Design review of an antibody Fv against a Marinimicrobia DUF3303 protein

The surface covered by this antibody Fv was a stretch of helix and the neighbouring strands of a DUF3303 domain-containing protein from a Marinimicrobia bacterium. All structures and outcomes here were computed predictions, untested by experiment.

Target sequence: MLFHITHTHSYQTCHGHDEAKKAKMVQAMESVDELGIKLIGMYVDPPGHKFYILMEADTMEQIVGFFDPLLELGDADVHPVMDFQAALAVLKKH

Starting design: VH: EVQLVESGGGLVQPGRSLRLSCTASGFYLGEYWMDWVRQAPGKGLEWVAEIRNEANNYHTEYAESVKGRFTISRDDSKSIVYLQMNSLRTEDTALYYCTRMLVIVFFDFYVKIMQVWGKGTTVTVSS VL: DIQMTQSPSSVSASVGDRVTITCRASQSISDNLNWYQQKPGKAPKLLIYKTKYLRSGVPSRFSGSGSGTDFTLTISSLQPEDFASYFCQQYNSDKLTFGGGTKVEME

Structure prediction before any mutation:
Amino acid sequence: MLFHITHTHSYQTCHGHDEAKKAKMVQAMESVDELGIKLIGMYVDPPGHKFYILMEADTMEQIVGFFDPLLELGDADVHPVMDFQAALAVLKKH
Amino acid sequence: EVQLVESGGGLVQPGRSLRLSCTASGFYLGEYWMDWVRQAPGKGLEWVAEIRNEANNYHTEYAESVKGRFTISRDDSKSIVYLQMNSLRTEDTALYYCTRMLVIVFFDFYVKIMQVWGKGTTVTVSS
Amino acid sequence: DIQMTQSPSSVSASVGDRVTITCRASQSISDNLNWYQQKPGKAPKLLIYKTKYLRSGVPSRFSGSGSGTDFTLTISSLQPEDFASYFCQQYNSDKLTFGGGTKVEME
């Protein structure tokens, strides 16, 4: 199942110069394989304090596990999404 | 179940060519930068080449010892990274590893690590 | 190219010993340095990234320090599984380089 995730981090987190908190991003990124998540894309909007993440996972528990090290850094909005061509194929049946 | 499996090694004479393949499984290759690292028998590690992802225009870098002779490439649809080795020399004899890179660039925070390694494929260049 | 000079090339040590390995860069690499461990017949494994951060699952007896050109890896109390080769690696340049390695062996 494909998920689109927006992670919004606080202004204080970006300007705090706390490398230990930024190292939690390394921890989260390293958990991808163990959790069985496939990372499809990851994009940053520095002015907007956002990460945009496209990942393939089977369960919400995998998503929660990925964001666990990041909970003190901001909030995540999680949306299940479909590939556009796959969505068109489903819609054509109606 | 993330794996990197190198193949295409063998015994070749100096001046000949060889093409190594690295087959990736359990992850989407297209998101990652990929490197080759070699180790001569009983010696240390030597970085060989890197290829970035599509978002970074497939930019390549080479060690000076191989520049002009080796070419790294990728086919993300097949989940394979290649190393074309031309004009081989005896000093190219080594175990060749494929590696998946984790690269994080966020303002002044820069991390670049060789996160996943294959078992390697042996290249022997001898008369 | 940035050259990494690693010392010693080998060290004989006993379980419980404190082991210190050093790396010197030919120019400043800030803190853009990693440490890898390699056991015979195995691929290398990352221990420490960005000079001082332990990879998840690495025991706290490993520590890294330094900045600029001089870096150290310390094993505070050597364990049987720590007999291996250790490599520093800089990523300050787009052309990566390793130190020559340090073999930590029993005795």

Binder residues are marked HC (heavy chain) or LC (light chain) and numbered sequentially along each chain; unmarked residues belong to the target. At the start, CDR-H3 lay along the helix from K22 to D33, CDR-H1 met the strand from L39 to G41, and CDR-L2 reached E19, A23 and E30. Each variant was made from the current lead, initially this design.

With HC I104R and HC F109Y, the complex was predicted to form far less readily. In CDR-H3, the isoleucine had rested on M25, V26 and M29, and the phenylalanine on K22 and V26. The variant could not be placed reliably. A charge forced onto a nonpolar patch was a plausible cause, though the edits were not separated.

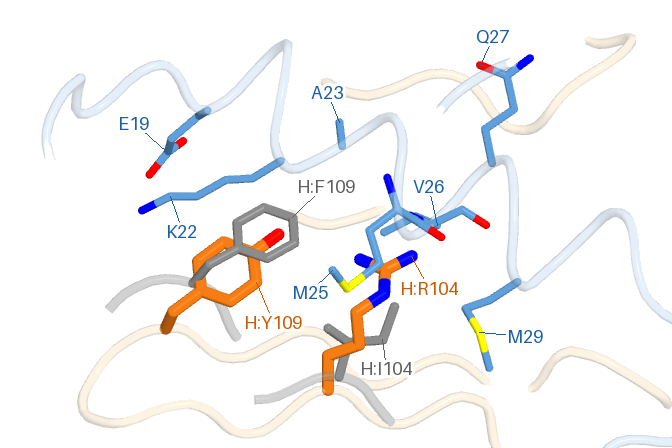
HC I104R and HC F109Y overlaid on the earlier pose near K22, M25, V26 and M29, with old side chains gray, new ones orange and target residues blue. The close-ups each come from a single predicted structure, whose polar contacts are dashed; the text follows the consensus of the predictions, so the two can differ.

The predicted consequence of HC Y28K with HC E31Q was weakened binding. In CDR-H1, the lysine lay against K38, whereas the tyrosine had met I40. The glutamine traded the glutamate's contacts with L39 and G41 for I40, including a backbone hydrogen bond. Replacing a ring with a positive charge beside K38 may have outweighed that bond.

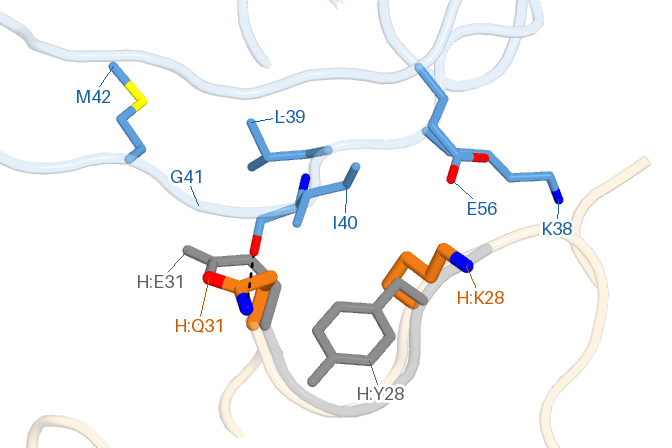
HC Y28K and HC E31Q beside K38, L39, I40 and G41.

For the variant with HC E31L and HC F106W, modelled binding strength grew, and it became the current lead. The leucine kept L39 but lost G41. In CDR-H3, the tryptophan retained H9, K22 and F51 and exchanged V44 for T13 and M25. HC Y28 also gained K38 and a hydrogen bond to E56, while HC I104 lost M29. The larger ring may have filled its pocket better, and leucine may have suited the nonpolar strand, but neither could be credited alone.

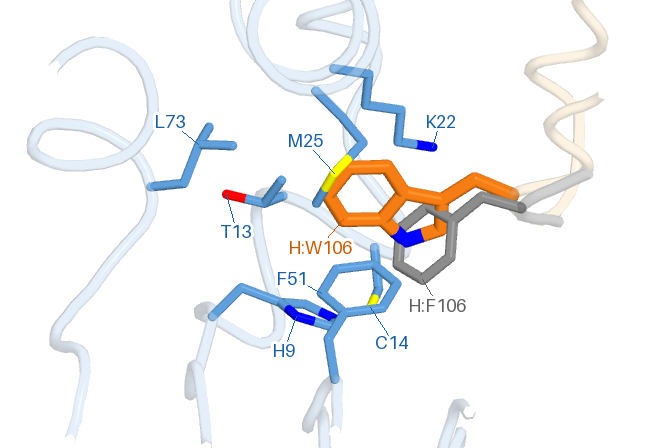
HC F106W among H9, T13, K22, M25 and F51.

HC Q115N was predicted to be about binding-neutral and was not kept. The shorter CDR-H3 amide still hydrogen-bonded to E30, which probably explained the tolerance. Contact with E30 also passed from HC L102 to HC I113.

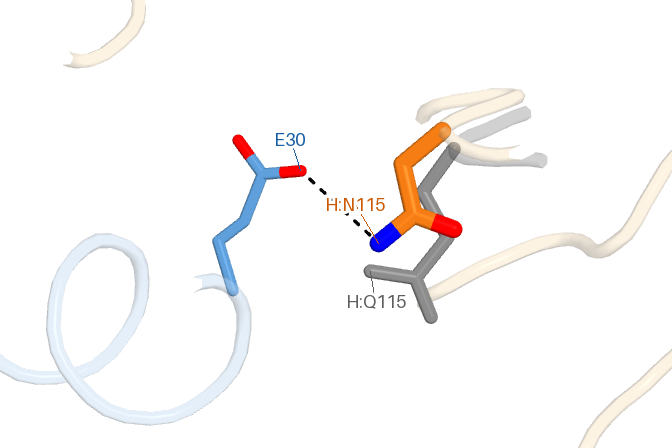
HC Q115N beside E30.

Relative to the current lead, LC R55K made the computed interaction weaker. The CDR-L2 arginine had formed a salt bridge with E30, which lysine hardly reached, and HC L102 and HC Q115 lost E30 too. Charge alone seemed insufficient without arginine's length and broad hydrogen-bonding tip.

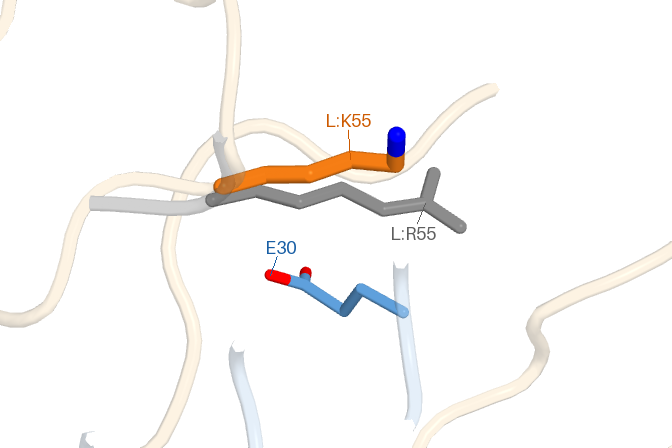
LC R55K beside E30.

HC L31R with HC W106F sent predicted binding far below the current lead. Arginine only grazed the strand where leucine had leaned on L39. Phenylalanine kept F51 and regained V44, but gave up H9, T13, K22 and M25, while HC F109 lost E19 and A23. Poorer packing at both edited sites probably contributed.

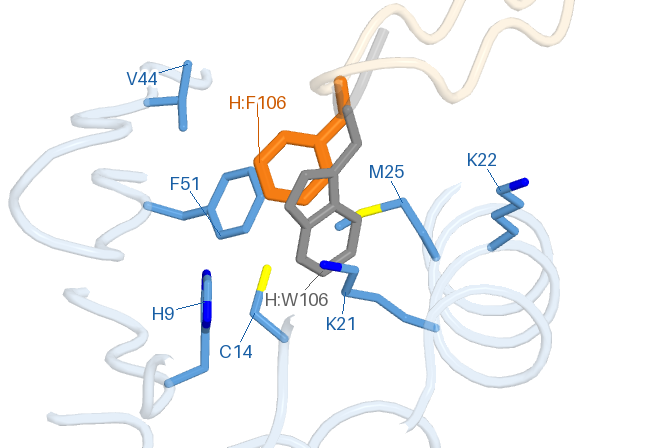
HC W106F among H9, K22, M25, V44 and F51.

When the binder underwent HC R100D, its complex was expected to form much less readily. This arginine at the base of CDR-H3 had made a salt bridge with D33, and no dependable pose emerged for the variant. Aspartate presumably turned that attraction into repulsion.

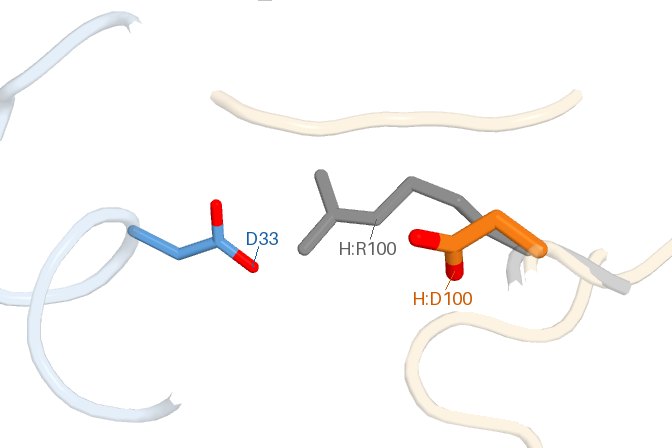
HC R100D overlaid on the earlier pose beside D33.

The modelled consequence of HC Y32R was weakened binding. Both side chains merely brushed V32 and L39 from CDR-H1, so the direct contacts did not explain it. Farther off, HC F109 slipped away from E19 and A23.

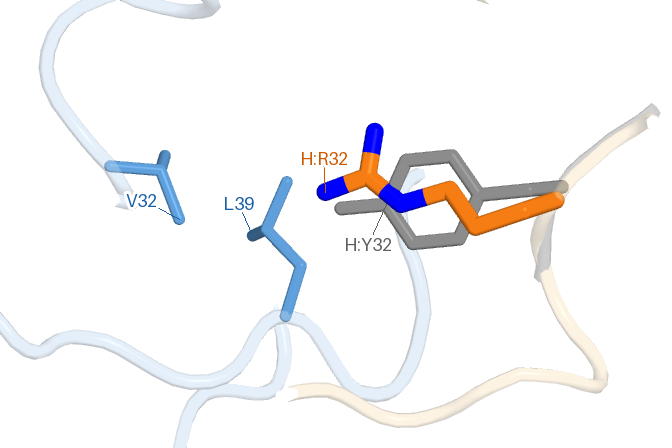
HC Y32R near V32 and L39.

For the variant with HC L31Q and LC R55K, predicted binding strength shrank. Glutamine only skimmed the strand, without leucine's hold on L39. Lysine again forfeited the E30 salt bridge, along with the HC Q115 hydrogen bond. Because LC R55K had hurt by itself, the glutamine's share was uncertain.

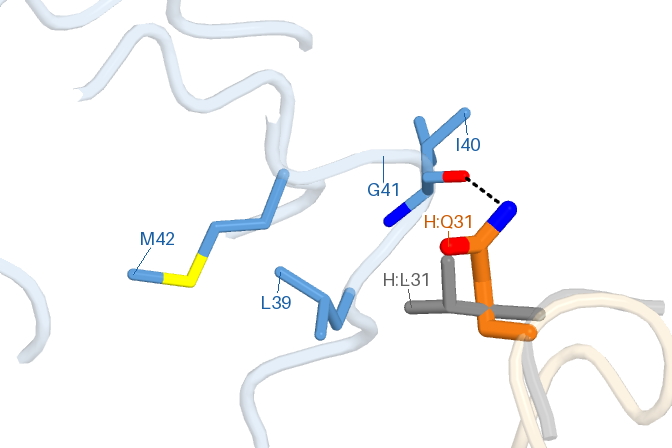
HC L31Q beside L39, I40, G41 and M42.

HC R100H with HC Q115W was a large predicted loss for binding. The edits replaced the salt-bridge partner of D33 and a hydrogen-bond partner of E30, and the variant's position on the target was uncertain. Histidine is shorter than arginine and mostly uncharged, while tryptophan is far bulkier than glutamine, so either could have been responsible.

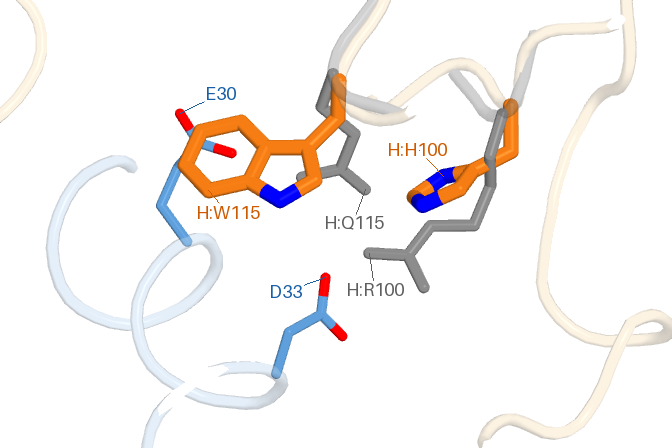
HC R100H and HC Q115W overlaid on the earlier pose near E30 and D33.

Relative to the current lead, HC Y28F with HC I104Q made the modelled interaction neither clearly stronger nor weaker, and the pair was not kept. Phenylalanine stayed against K38, I40 and E56 without the hydrogen bond to E56. Glutamine held M25 but lost V26, as did HC F109. The hydroxyl appeared dispensable, and HC 104 seemed able to accept a neutral polar side chain.

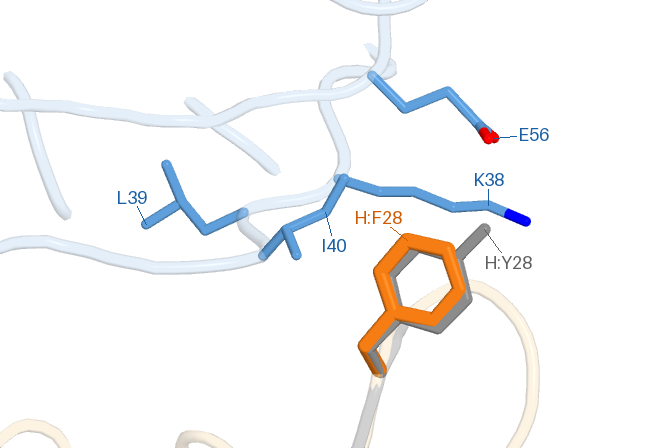
HC Y28F beside K38, I40 and E56.

LC Y53F moved predicted binding up, and this variant became the current lead. The CDR-L2 ring stayed against E19 and A23 but lost its hydrogen bond to E19. Meanwhile, LC K52 formed a salt bridge with E19 and HC I104 regained M29. The ring's packing apparently mattered more than its hydroxyl.

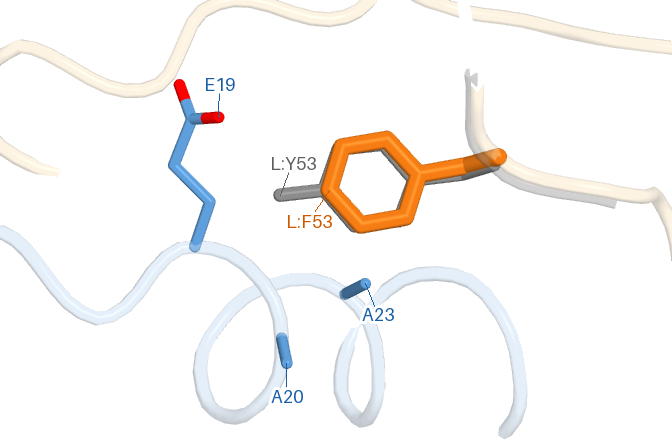
LC Y53F beside E19, A20 and A23.

With LC F53M, the complex was predicted to form less readily. Methionine kept A23 but not E19, while HC I104 lost M25 and M29 and HC W106 lost T13. A flexible chain may have seated the binder less well than a rigid ring.

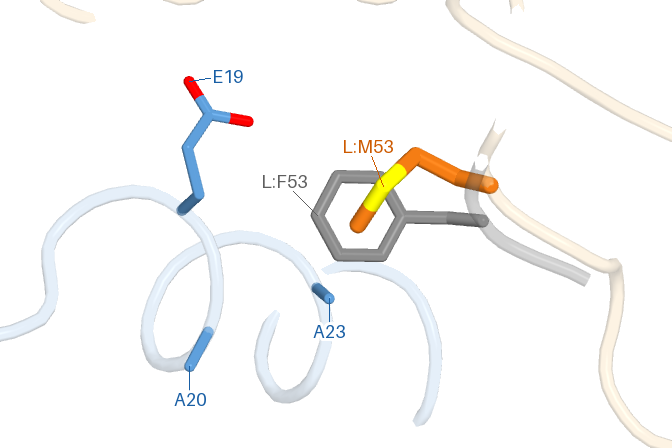
LC F53M beside E19, A20 and A23.

The computed consequence of LC K52N was roughly preserved binding, leaving the current lead unchanged. Asparagine made no lasting contact in place of the salt bridge to E19, suggesting that this bridge had contributed little.

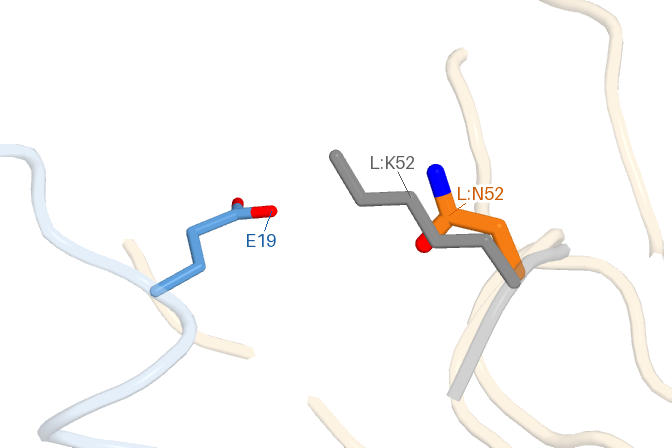
LC K52N near E19.

For the HC L31F variant, predicted binding strength grew, making it the current lead. Leucine had touched L39 and I40; phenylalanine kept both and added M29, G41 and M42, although HC L102 lost E30. The broad nonpolar ring seemed to span the space between strand and helix.

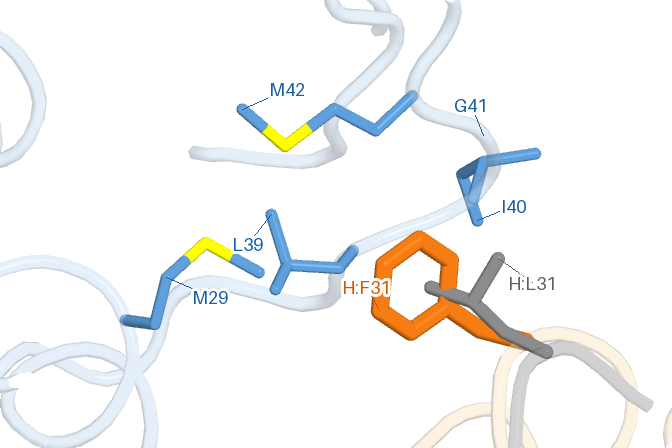
HC L31F among M29, L39, I40, G41 and M42.

LC K52G with LC F53L was modelled as about binding-neutral and was not carried forward. The lysine had by then scarcely reached E19, and glycine made no stable contact. Leucine kept only A23, while LC K50 settled against E19. Methionine had lost the same E19 contact and fared worse, so leucine's branched shape or the neighbouring changes may have compensated.

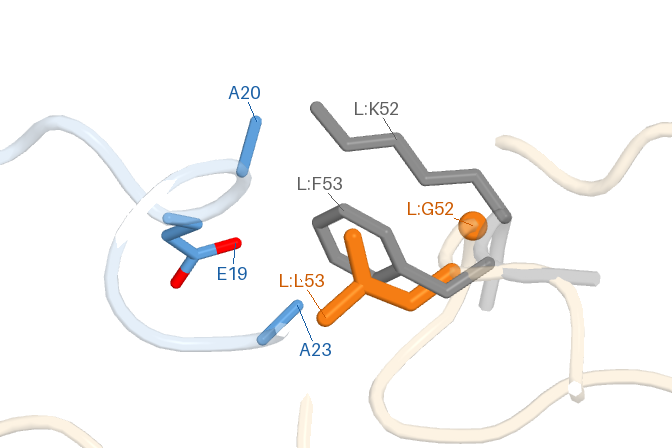
LC K52G and LC F53L near E19, A20 and A23.

Relative to the current lead, HC Y28L with HC R100I made the predicted interaction weaker. Leucine kept I40 and added K38, but isoleucine offered nothing in place of the D33 salt bridge. HC Q115 also lost its hydrogen bond to E30, though HC V2 gained a backbone hydrogen bond with D33. The missing arginine was the likelier cause, given the other results at HC 100.

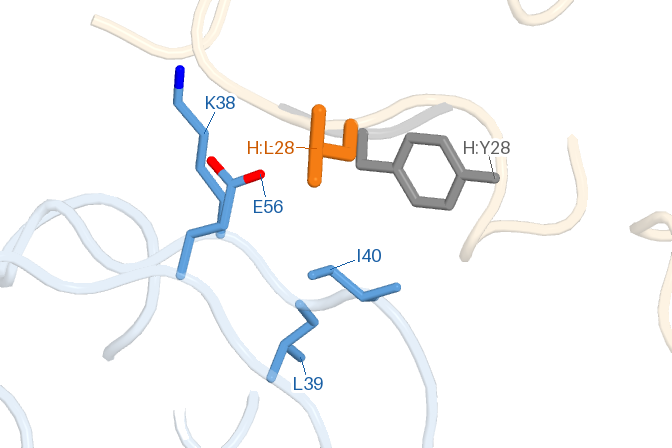
HC Y28L beside K38, I40 and E56.

LC Y49E took computed binding far down from the current lead. This framework tyrosine had covered V26, whereas glutamate sat close to the negative charge of E30. HC I104 lost M25, and HC W106 lost T13 and L73. Repulsion and lost nonpolar contact probably acted together.

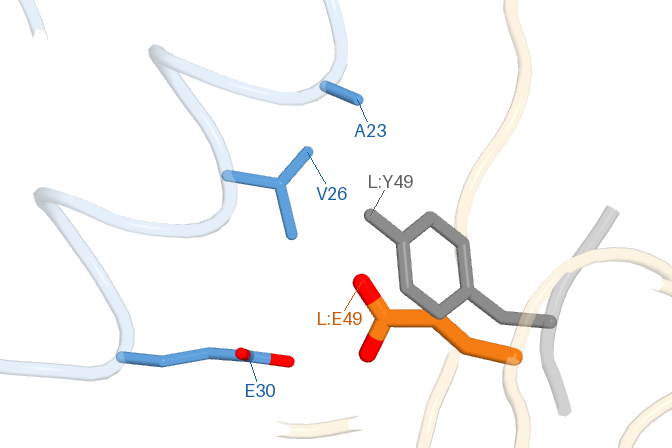
LC Y49E near A23, V26 and E30.

The best design overall carried HC E31F (by way of leucine), HC F106W and LC Y53F. It was predicted to bind far better than the start, with a confidently modelled interface.

Final design: VH: EVQLVESGGGLVQPGRSLRLSCTASGFYLGFYWMDWVRQAPGKGLEWVAEIRNEANNYHTEYAESVKGRFTISRDDSKSIVYLQMNSLRTEDTALYYCTRMLVIVWFDFYVKIMQVWGKGTTVTVSS VL: DIQMTQSPSSVSASVGDRVTITCRASQSISDNLNWYQQKPGKAPKLLIYKTKFLRSGVPSRFSGSGSGTDFTLTISSLQPEDFASYFCQQYNSDKLTFGGGTKVEME

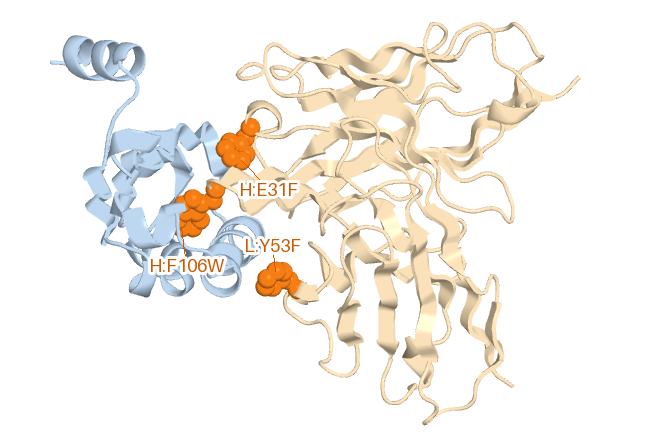
The final complex, with the target pale blue, the binder pale orange and side chains that differ from the start as orange spheres.

The predictions favored a nonpolar centre with aromatic rings around it: phenylalanine at HC 31 between M29 and the strand, tryptophan at HC 106 among H9, M25 and F51 (though never tested alone), and phenylalanine at LC 53 against E19 and A23. They also favored keeping tyrosine at LC 49 over V26, and arginines at HC 100 and LC 55 to pair with D33 and E30. Either amide served at HC 115, LC 52 was permissive, and HC Y28F and HC I104Q were tolerated together. The changes to avoid were acids facing E30 or D33, loss of either arginine, methionine at LC 53 and arginine at HC 32. On the weaker evidence of paired edits, positive charges at HC 28, HC 31 and HC 104 were also disfavored.